# A minibinder against the ATP synthase epsilon chain

The target is the ATP synthase epsilon chain.

Target sequence: MARTPFQVEILSPEGEVFNDEVEMLSTRTAVGSIGVLANHQPLLALLEPAELRLYRSESDVLTFAQGEGYLQMSGNHALVLVDEVYERDQIDVGDLRERLRKVEERLSSAEDDSEEQRTAQREQRRFEAFIKMAEGPSGS

Starting binder: SKGRTVDVDISNLSDDEILRVLKFLLSFGINVIFKDGDKIVEKVDSDEVNDEDEVIEKIKKYRQ

The predicted pose of the binder on its target:
């Protein structure tokens, strides 16, 4: 069953990652999972590290691992900003495990309630989420 | 990224969420218009070097 398409733009700090029509976008916000269809009422949400799925059709699904981000839906356009993003099959688990090890070292030396601690905790959550997505059984 | 302007309705956002949204949008070179319903609360130009905390303080004063 075909759905009405709407435009989705995904940007990272390095540039545009995706800019095309989809039938549905799904991801995770601070308050839970969300699915966005065409003509969704205006929406603003902060995103947690999670899978970002773009349904071009029921059988044509692009899956990204996204970091923290921002989603705004208005005017039948979704703008998605993410601090880090990979297509699922581009995830380099070896690199992420090395980055995770380094961030864990930073946490062990960080002062409680410091900006260094908060930054390292956010990175840790992101890297753990990306590794889980790459190695998880639900991805097969 | 693109040098665009986005409207952000603050009615359901905490001050911390507004700061996070502001910092995130500015890092992409996006200008921000904070709104409360139809009312414009604050405009932020990403090209002007501003202290984000000052923007939040103006929004806090508006919400008092």

All structures and binding outcomes here are computed rather than measured.

## The binder's N-terminal loop and first strand

The first design carries Arg4→Ile, replacing a loop residue that forms a salt bridge with target Glu9. The variant is predicted to bind less avidly than its parent, the starting binder, which is retained. No reliable bound arrangement emerges. Isoleucine cannot pair with a carboxylate, so losing the bridge may matter in this setting.

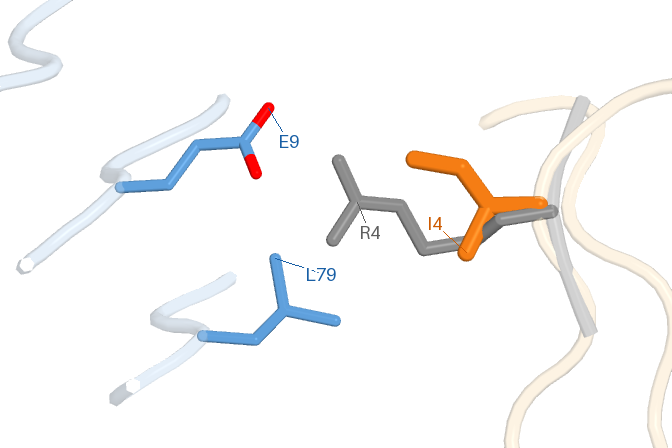
Arg4→Ile near target Glu9 and Leu79, with the old side chain gray, the new one orange and target residues blue. The close-ups each come from a single predicted structure, whose polar contacts are dashed; a bond that most other predictions lack is treated as absent in the text.

Val8→Ile enlarges a residue of the first strand that rests against target Leu44. The substitution is predicted to loosen the parent's grip and is set aside. The model cannot place this binder with confidence; perhaps the extra carbon fits poorly while the neighbouring residues stay as they are.

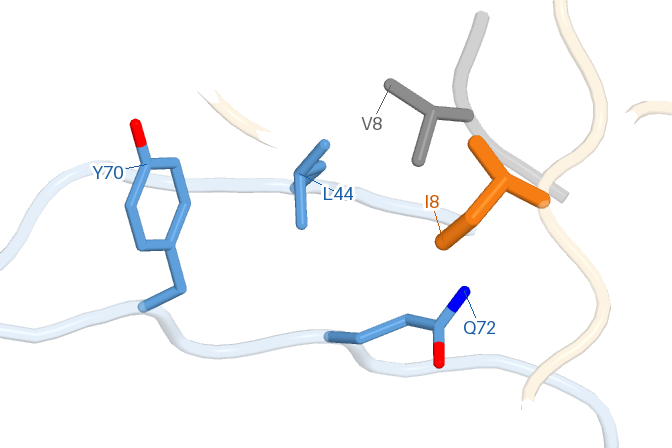
Val8→Ile with target Leu44, Tyr70 and Gln72.

## The face around target Leu81

Ile30→Phe alters a binder loop residue that touches target Leu81. This design is expected to bind better and becomes the parent. Phe30 keeps that contact and also reaches target Leu11 and Leu79. The broad ring probably covers more of this nonpolar strand surface than isoleucine can.

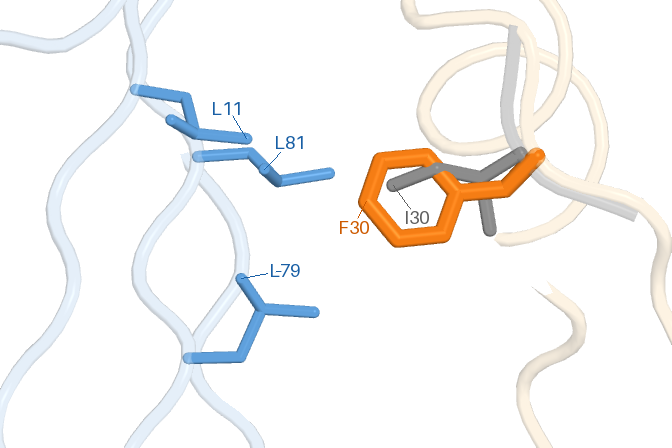
Ile30→Phe with target Leu11, Leu79 and Leu81.

The next design combines Arg4→His, Asp7→Leu, Phe24→Leu and Phe28→Leu. In the parent, Arg4 pairs with target Glu9, and Asp7 makes a backbone hydrogen bond to target Gln72. On the binder's first helix, Phe24 lies across target Glu68, Gly69, Tyr70, Leu81, Val82 and Asp83, while Phe28 meets target Leu11, Ser12, Pro13 and Leu81. Modelling suggests much poorer binding, so the parent stays. No dependable complex is found. Removing two rings plausibly costs buried surface, but the blame cannot be assigned to any one substitution.

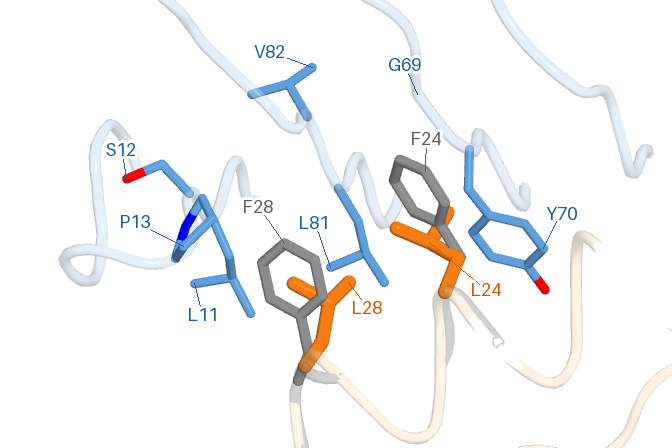
Phe28→Leu and Phe24→Leu, with the variant laid onto the parent's pose, near target Leu11, Pro13, Tyr70 and Leu81.

## The strand and helix together

Val8→Ile returns, now alongside Phe30, again replacing the valine that touches target Leu44. This form is predicted to perform far worse than the parent and is dropped. The binder shifts, and Ile8 only grazes target Tyr70. Binder Phe28 gains target Asp83, but Val21, Phe24 and Leu25 lose target Leu46, Val82 and Tyr70, respectively. The larger side chain seems to unsettle the helix's fit.

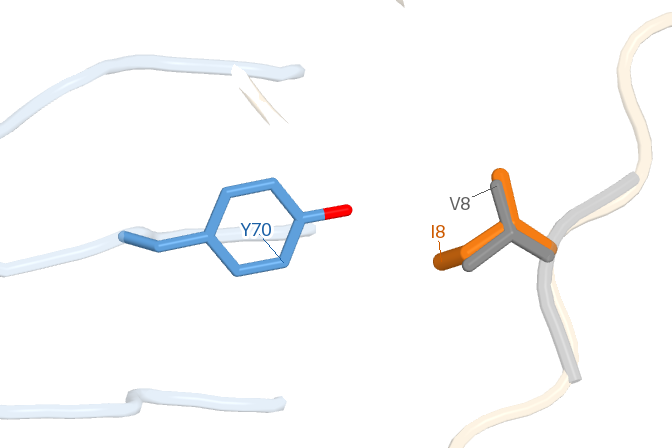
Val8→Ile near target Tyr70, with the old binder laid onto the new pose.

Another design brings together Arg4→Ile, Val8→Ile, Leu19→Lys and Phe28→Glu. Beforehand, Arg4 pairs with target Glu9, Val8 touches target Leu44, helical Leu19 has no lasting contact, and Phe28 covers target Leu11, Ser12, Pro13 and Leu81. The variant is predicted to bind more avidly than the parent, and all four substitutions are carried forward.

The binder settles in a new position. Ile4 lies against target Pro13 and Gly15, Ile8 brushes target Gln72, Leu79 and Leu81, and Lys19 remains uninvolved. Glu28 forms a salt bridge with target Arg122, although it also presses against the like-charged target Asp83. Binder Val6 gains target Leu81, and binder Asp9 makes a backbone hydrogen bond to target Gln72 and another hydrogen bond to target Ser74. Binder Asp7 gives up its bond, and Arg20 and Val21 leave target Leu46. Each isoleucine is predicted to be unfavourable alone, so their effects appear to depend on context; this comparison credits no single substitution.

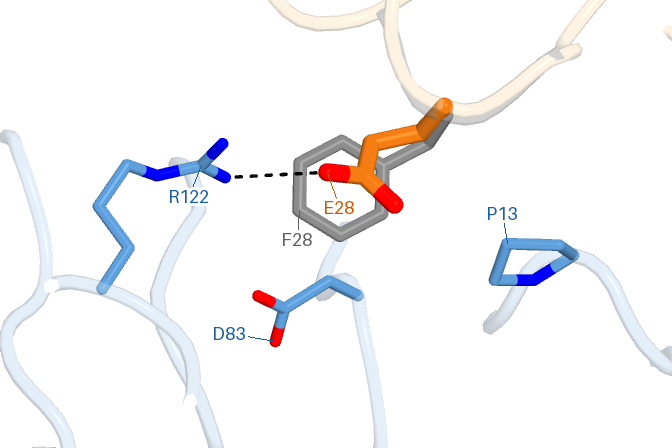
Phe28→Glu with target Pro13, Asp83 and Arg122, the old binder laid onto the new pose.

## Contacts from target Pro42 to Arg122

Leu13→Tyr changes a binder loop residue that sits against target Leu44. It is predicted to weaken the grip greatly and is not kept. Tyr13 hydrogen-bonds to the backbone of target Leu43 and Met73 and touches target Leu43, Leu44 and Gln72. However, binder Asp9 loses its bond to target Ser74, and binder Glu17 loses contact with target Leu44. The ring may make its new contacts at its neighbours' expense.

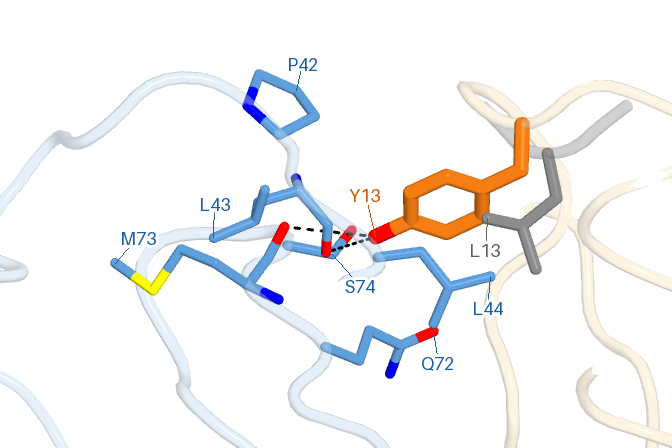
Leu13→Tyr among target Leu43, Leu44, Gln72, Met73 and Ser74.

Leu25→Tyr replaces a residue of the binder's first helix that contacts target Leu81. The design is expected to bind far worse than the parent, which stands. Tyr25 touches target Tyr70 as well as Leu81, so the contacts alone do not explain the decline. A bulky ring may hinder close seating of the helix.

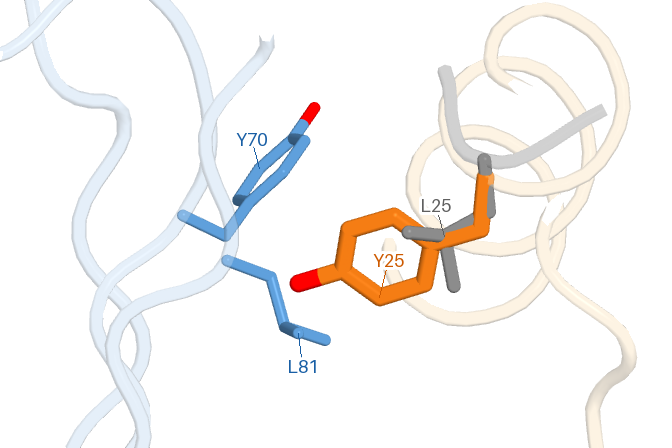
Leu25→Tyr with target Tyr70 and Leu81.

Phe24→Gln exchanges the helical residue that spans target Glu68, Gly69, Tyr70, Leu81 and Val82. The calculation points to much poorer binding, and Phe24 is retained. The variant's position on the target is uncertain. A flexible, polar amide is probably a poor substitute for a flat ring lying over glycine and nonpolar side chains.

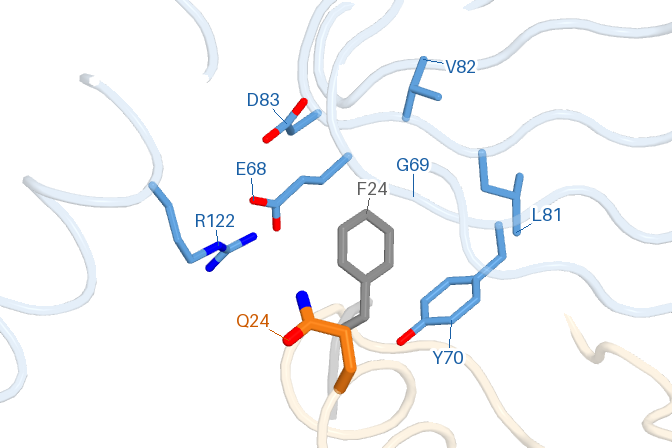
Phe24→Gln near target Glu68, Gly69, Tyr70, Leu81 and Val82.

Asn12→Val alters a binder loop residue that touches target Pro42. This form is predicted to perform far worse than the parent and is discarded. Val12 still touches the proline, leaving the result unexplained by contacts. Asparagine may support a loop conformation that β-branched valine adopts less readily.

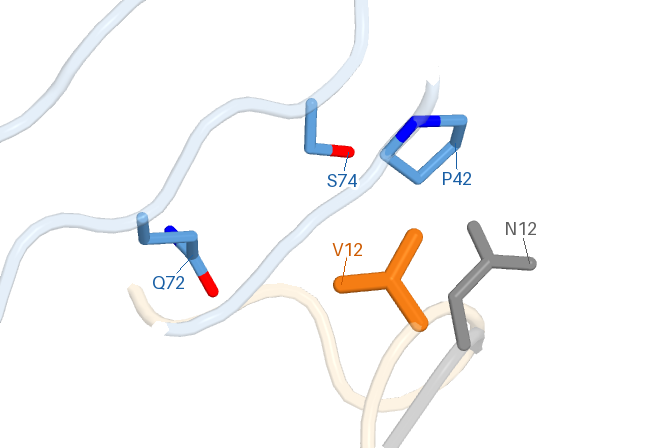
Asn12→Val with target Pro42, Gln72 and Ser74.

Glu28→Val removes the binder carboxylate that pairs with target Arg122 and lies against target Asp83. The variant is expected to bind about as well as the parent, which keeps its place. Val28 touches target Pro13 and Asp83. Nonpolar contact and relief from charge repulsion may offset the missing salt bridge.

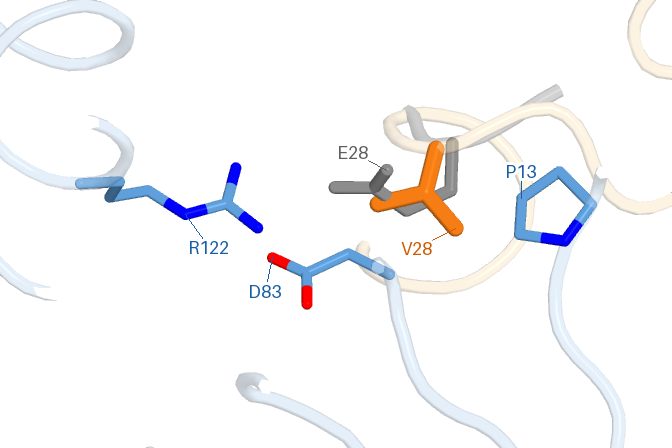
Glu28→Val with target Pro13, Asp83 and Arg122.

Glu28→Tyr replaces the same glutamate beside target Asp83 and Arg122. It is predicted to loosen the grip greatly, so Glu28 stays. Tyr28 touches target Pro13 and Asp83 and hydrogen-bonds to Asp83 and Arg122. Binder Asp7 regains its backbone bond to target Gln72, but binder Glu17 and Leu25 lose target Leu44 and Leu81, respectively. Accommodating the ring may disturb contacts along the helix.

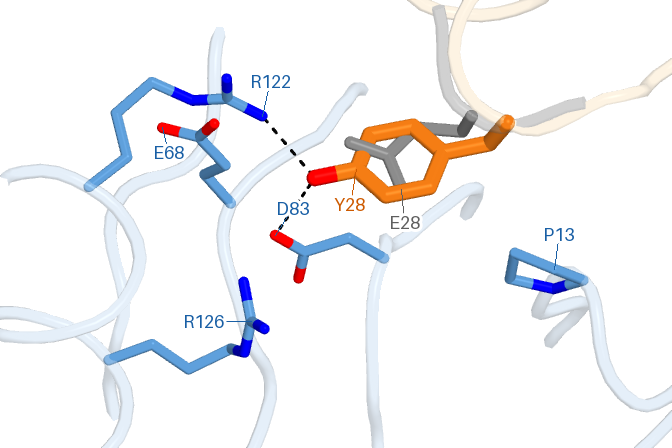
Glu28→Tyr with target Pro13, Glu68, Asp83, Arg122 and Arg126.

Asp9→Pro changes the binder strand residue that bonds through the backbone to target Gln72 and also hydrogen-bonds to target Ser74. The design is expected to bind far worse and is not adopted. No convincing complex results. Proline lacks both an amide hydrogen and a polar side chain, and it constrains the backbone, so it probably disrupts this strand pairing.

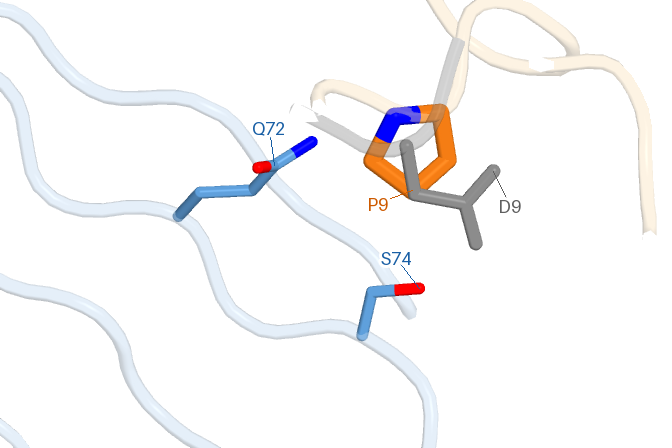
Asp9→Pro near target Gln72 and Ser74.

## The face of the binder's first helix

Phe24→Ile replaces the ring lying over target Glu68, Gly69, Tyr70, Leu81 and Val82. Modelling indicates much poorer binding, leaving the parent unchanged. Again the binder cannot be placed reliably. Since nonpolar isoleucine and polar glutamine both fare badly, the site probably needs the ring's breadth and flatness as well as its hydrophobicity.

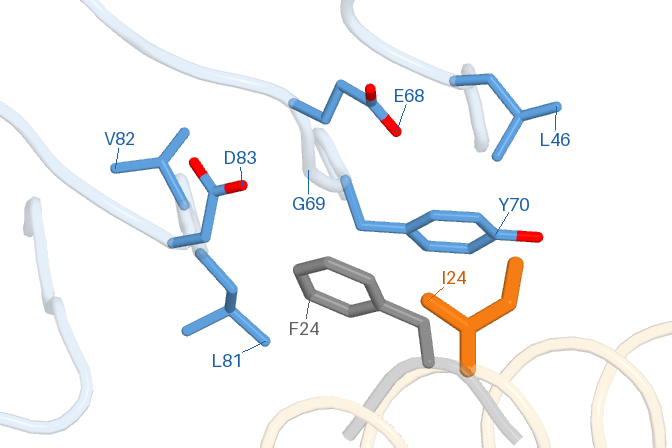
Phe24→Ile near target Gly69, Tyr70, Leu81, Val82 and Asp83.

Leu25→Ala shortens the binder side chain that contacts target Leu81. This form is predicted to perform better and becomes the parent. Ala25 makes only slight contact with Leu81, but binder Val6 gains target Leu79, Phe24 gains target Asp83, and Phe30 gains target Leu81. A small, helix-favouring residue probably lets its neighbours settle closer, consistent with the result for tyrosine here.

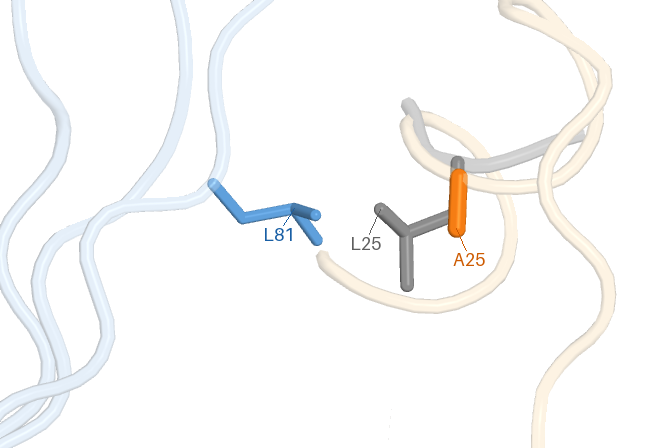
Leu25→Ala beside target Leu81.

Glu28→Phe restores the starting residue in place of the glutamate that pairs with target Arg122 and abuts target Asp83. The variant is predicted to bind less avidly than the parent and is set aside. Phe28 touches target Pro13 and Asp83, but the salt bridge is gone and binder Phe30 loses target Leu11. Because valine was tolerated without the bridge, aromatic bulk is the likelier difficulty.

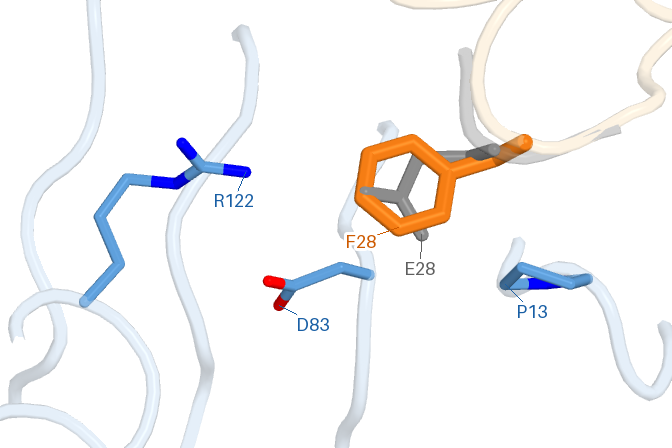
Glu28→Phe with target Pro13, Asp83 and Arg122.

## What the target wants from a binder

The best design carries Arg4→Ile, Val8→Ile, Leu19→Lys, Leu25→Ala, Phe28→Glu and Ile30→Phe. It is predicted to bind far better than the starting binder, with a confidently modelled interface.

Final binder: SKGITVDIDISNLSDDEIKRVLKFALSEGFNVIFKDGDKIVEKVDSDEVNDEDEVIEKIKKYRQ

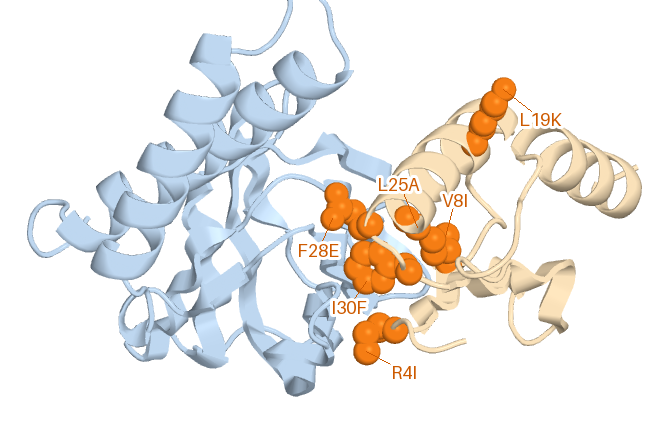
The final complex, with the target pale blue, the binder pale orange and side chains that differ from the start as orange spheres.

The predictions favor close nonpolar coverage of the target's strands around Leu81. Binder Phe24 supplies a flat ring over target Gly69, Tyr70 and their neighbours, and Phe30 supplies another over target Leu11, Ser12, Pro13 and Leu81. Binder Val6 adds contact with target Leu11, Leu79 and Leu81, and Val21 with target Tyr70. Position 25 does best when small, while position 28 accepts glutamate, which reaches target Arg122, or compact valine.

At the edge, the predictions favor keeping binder Asp9 hydrogen-bonded to target Gln72 and Ser74, Asn12 beside target Pro42, and Leu13 against target Leu44. Isoleucines at positions 4 and 8 are supported only as part of the combination that repositions the binder. The choices to avoid are proline at 9, valine at 12, tyrosine at 13 or 25, loss of the ring at 24 and, in the final pose, an aromatic residue at 28.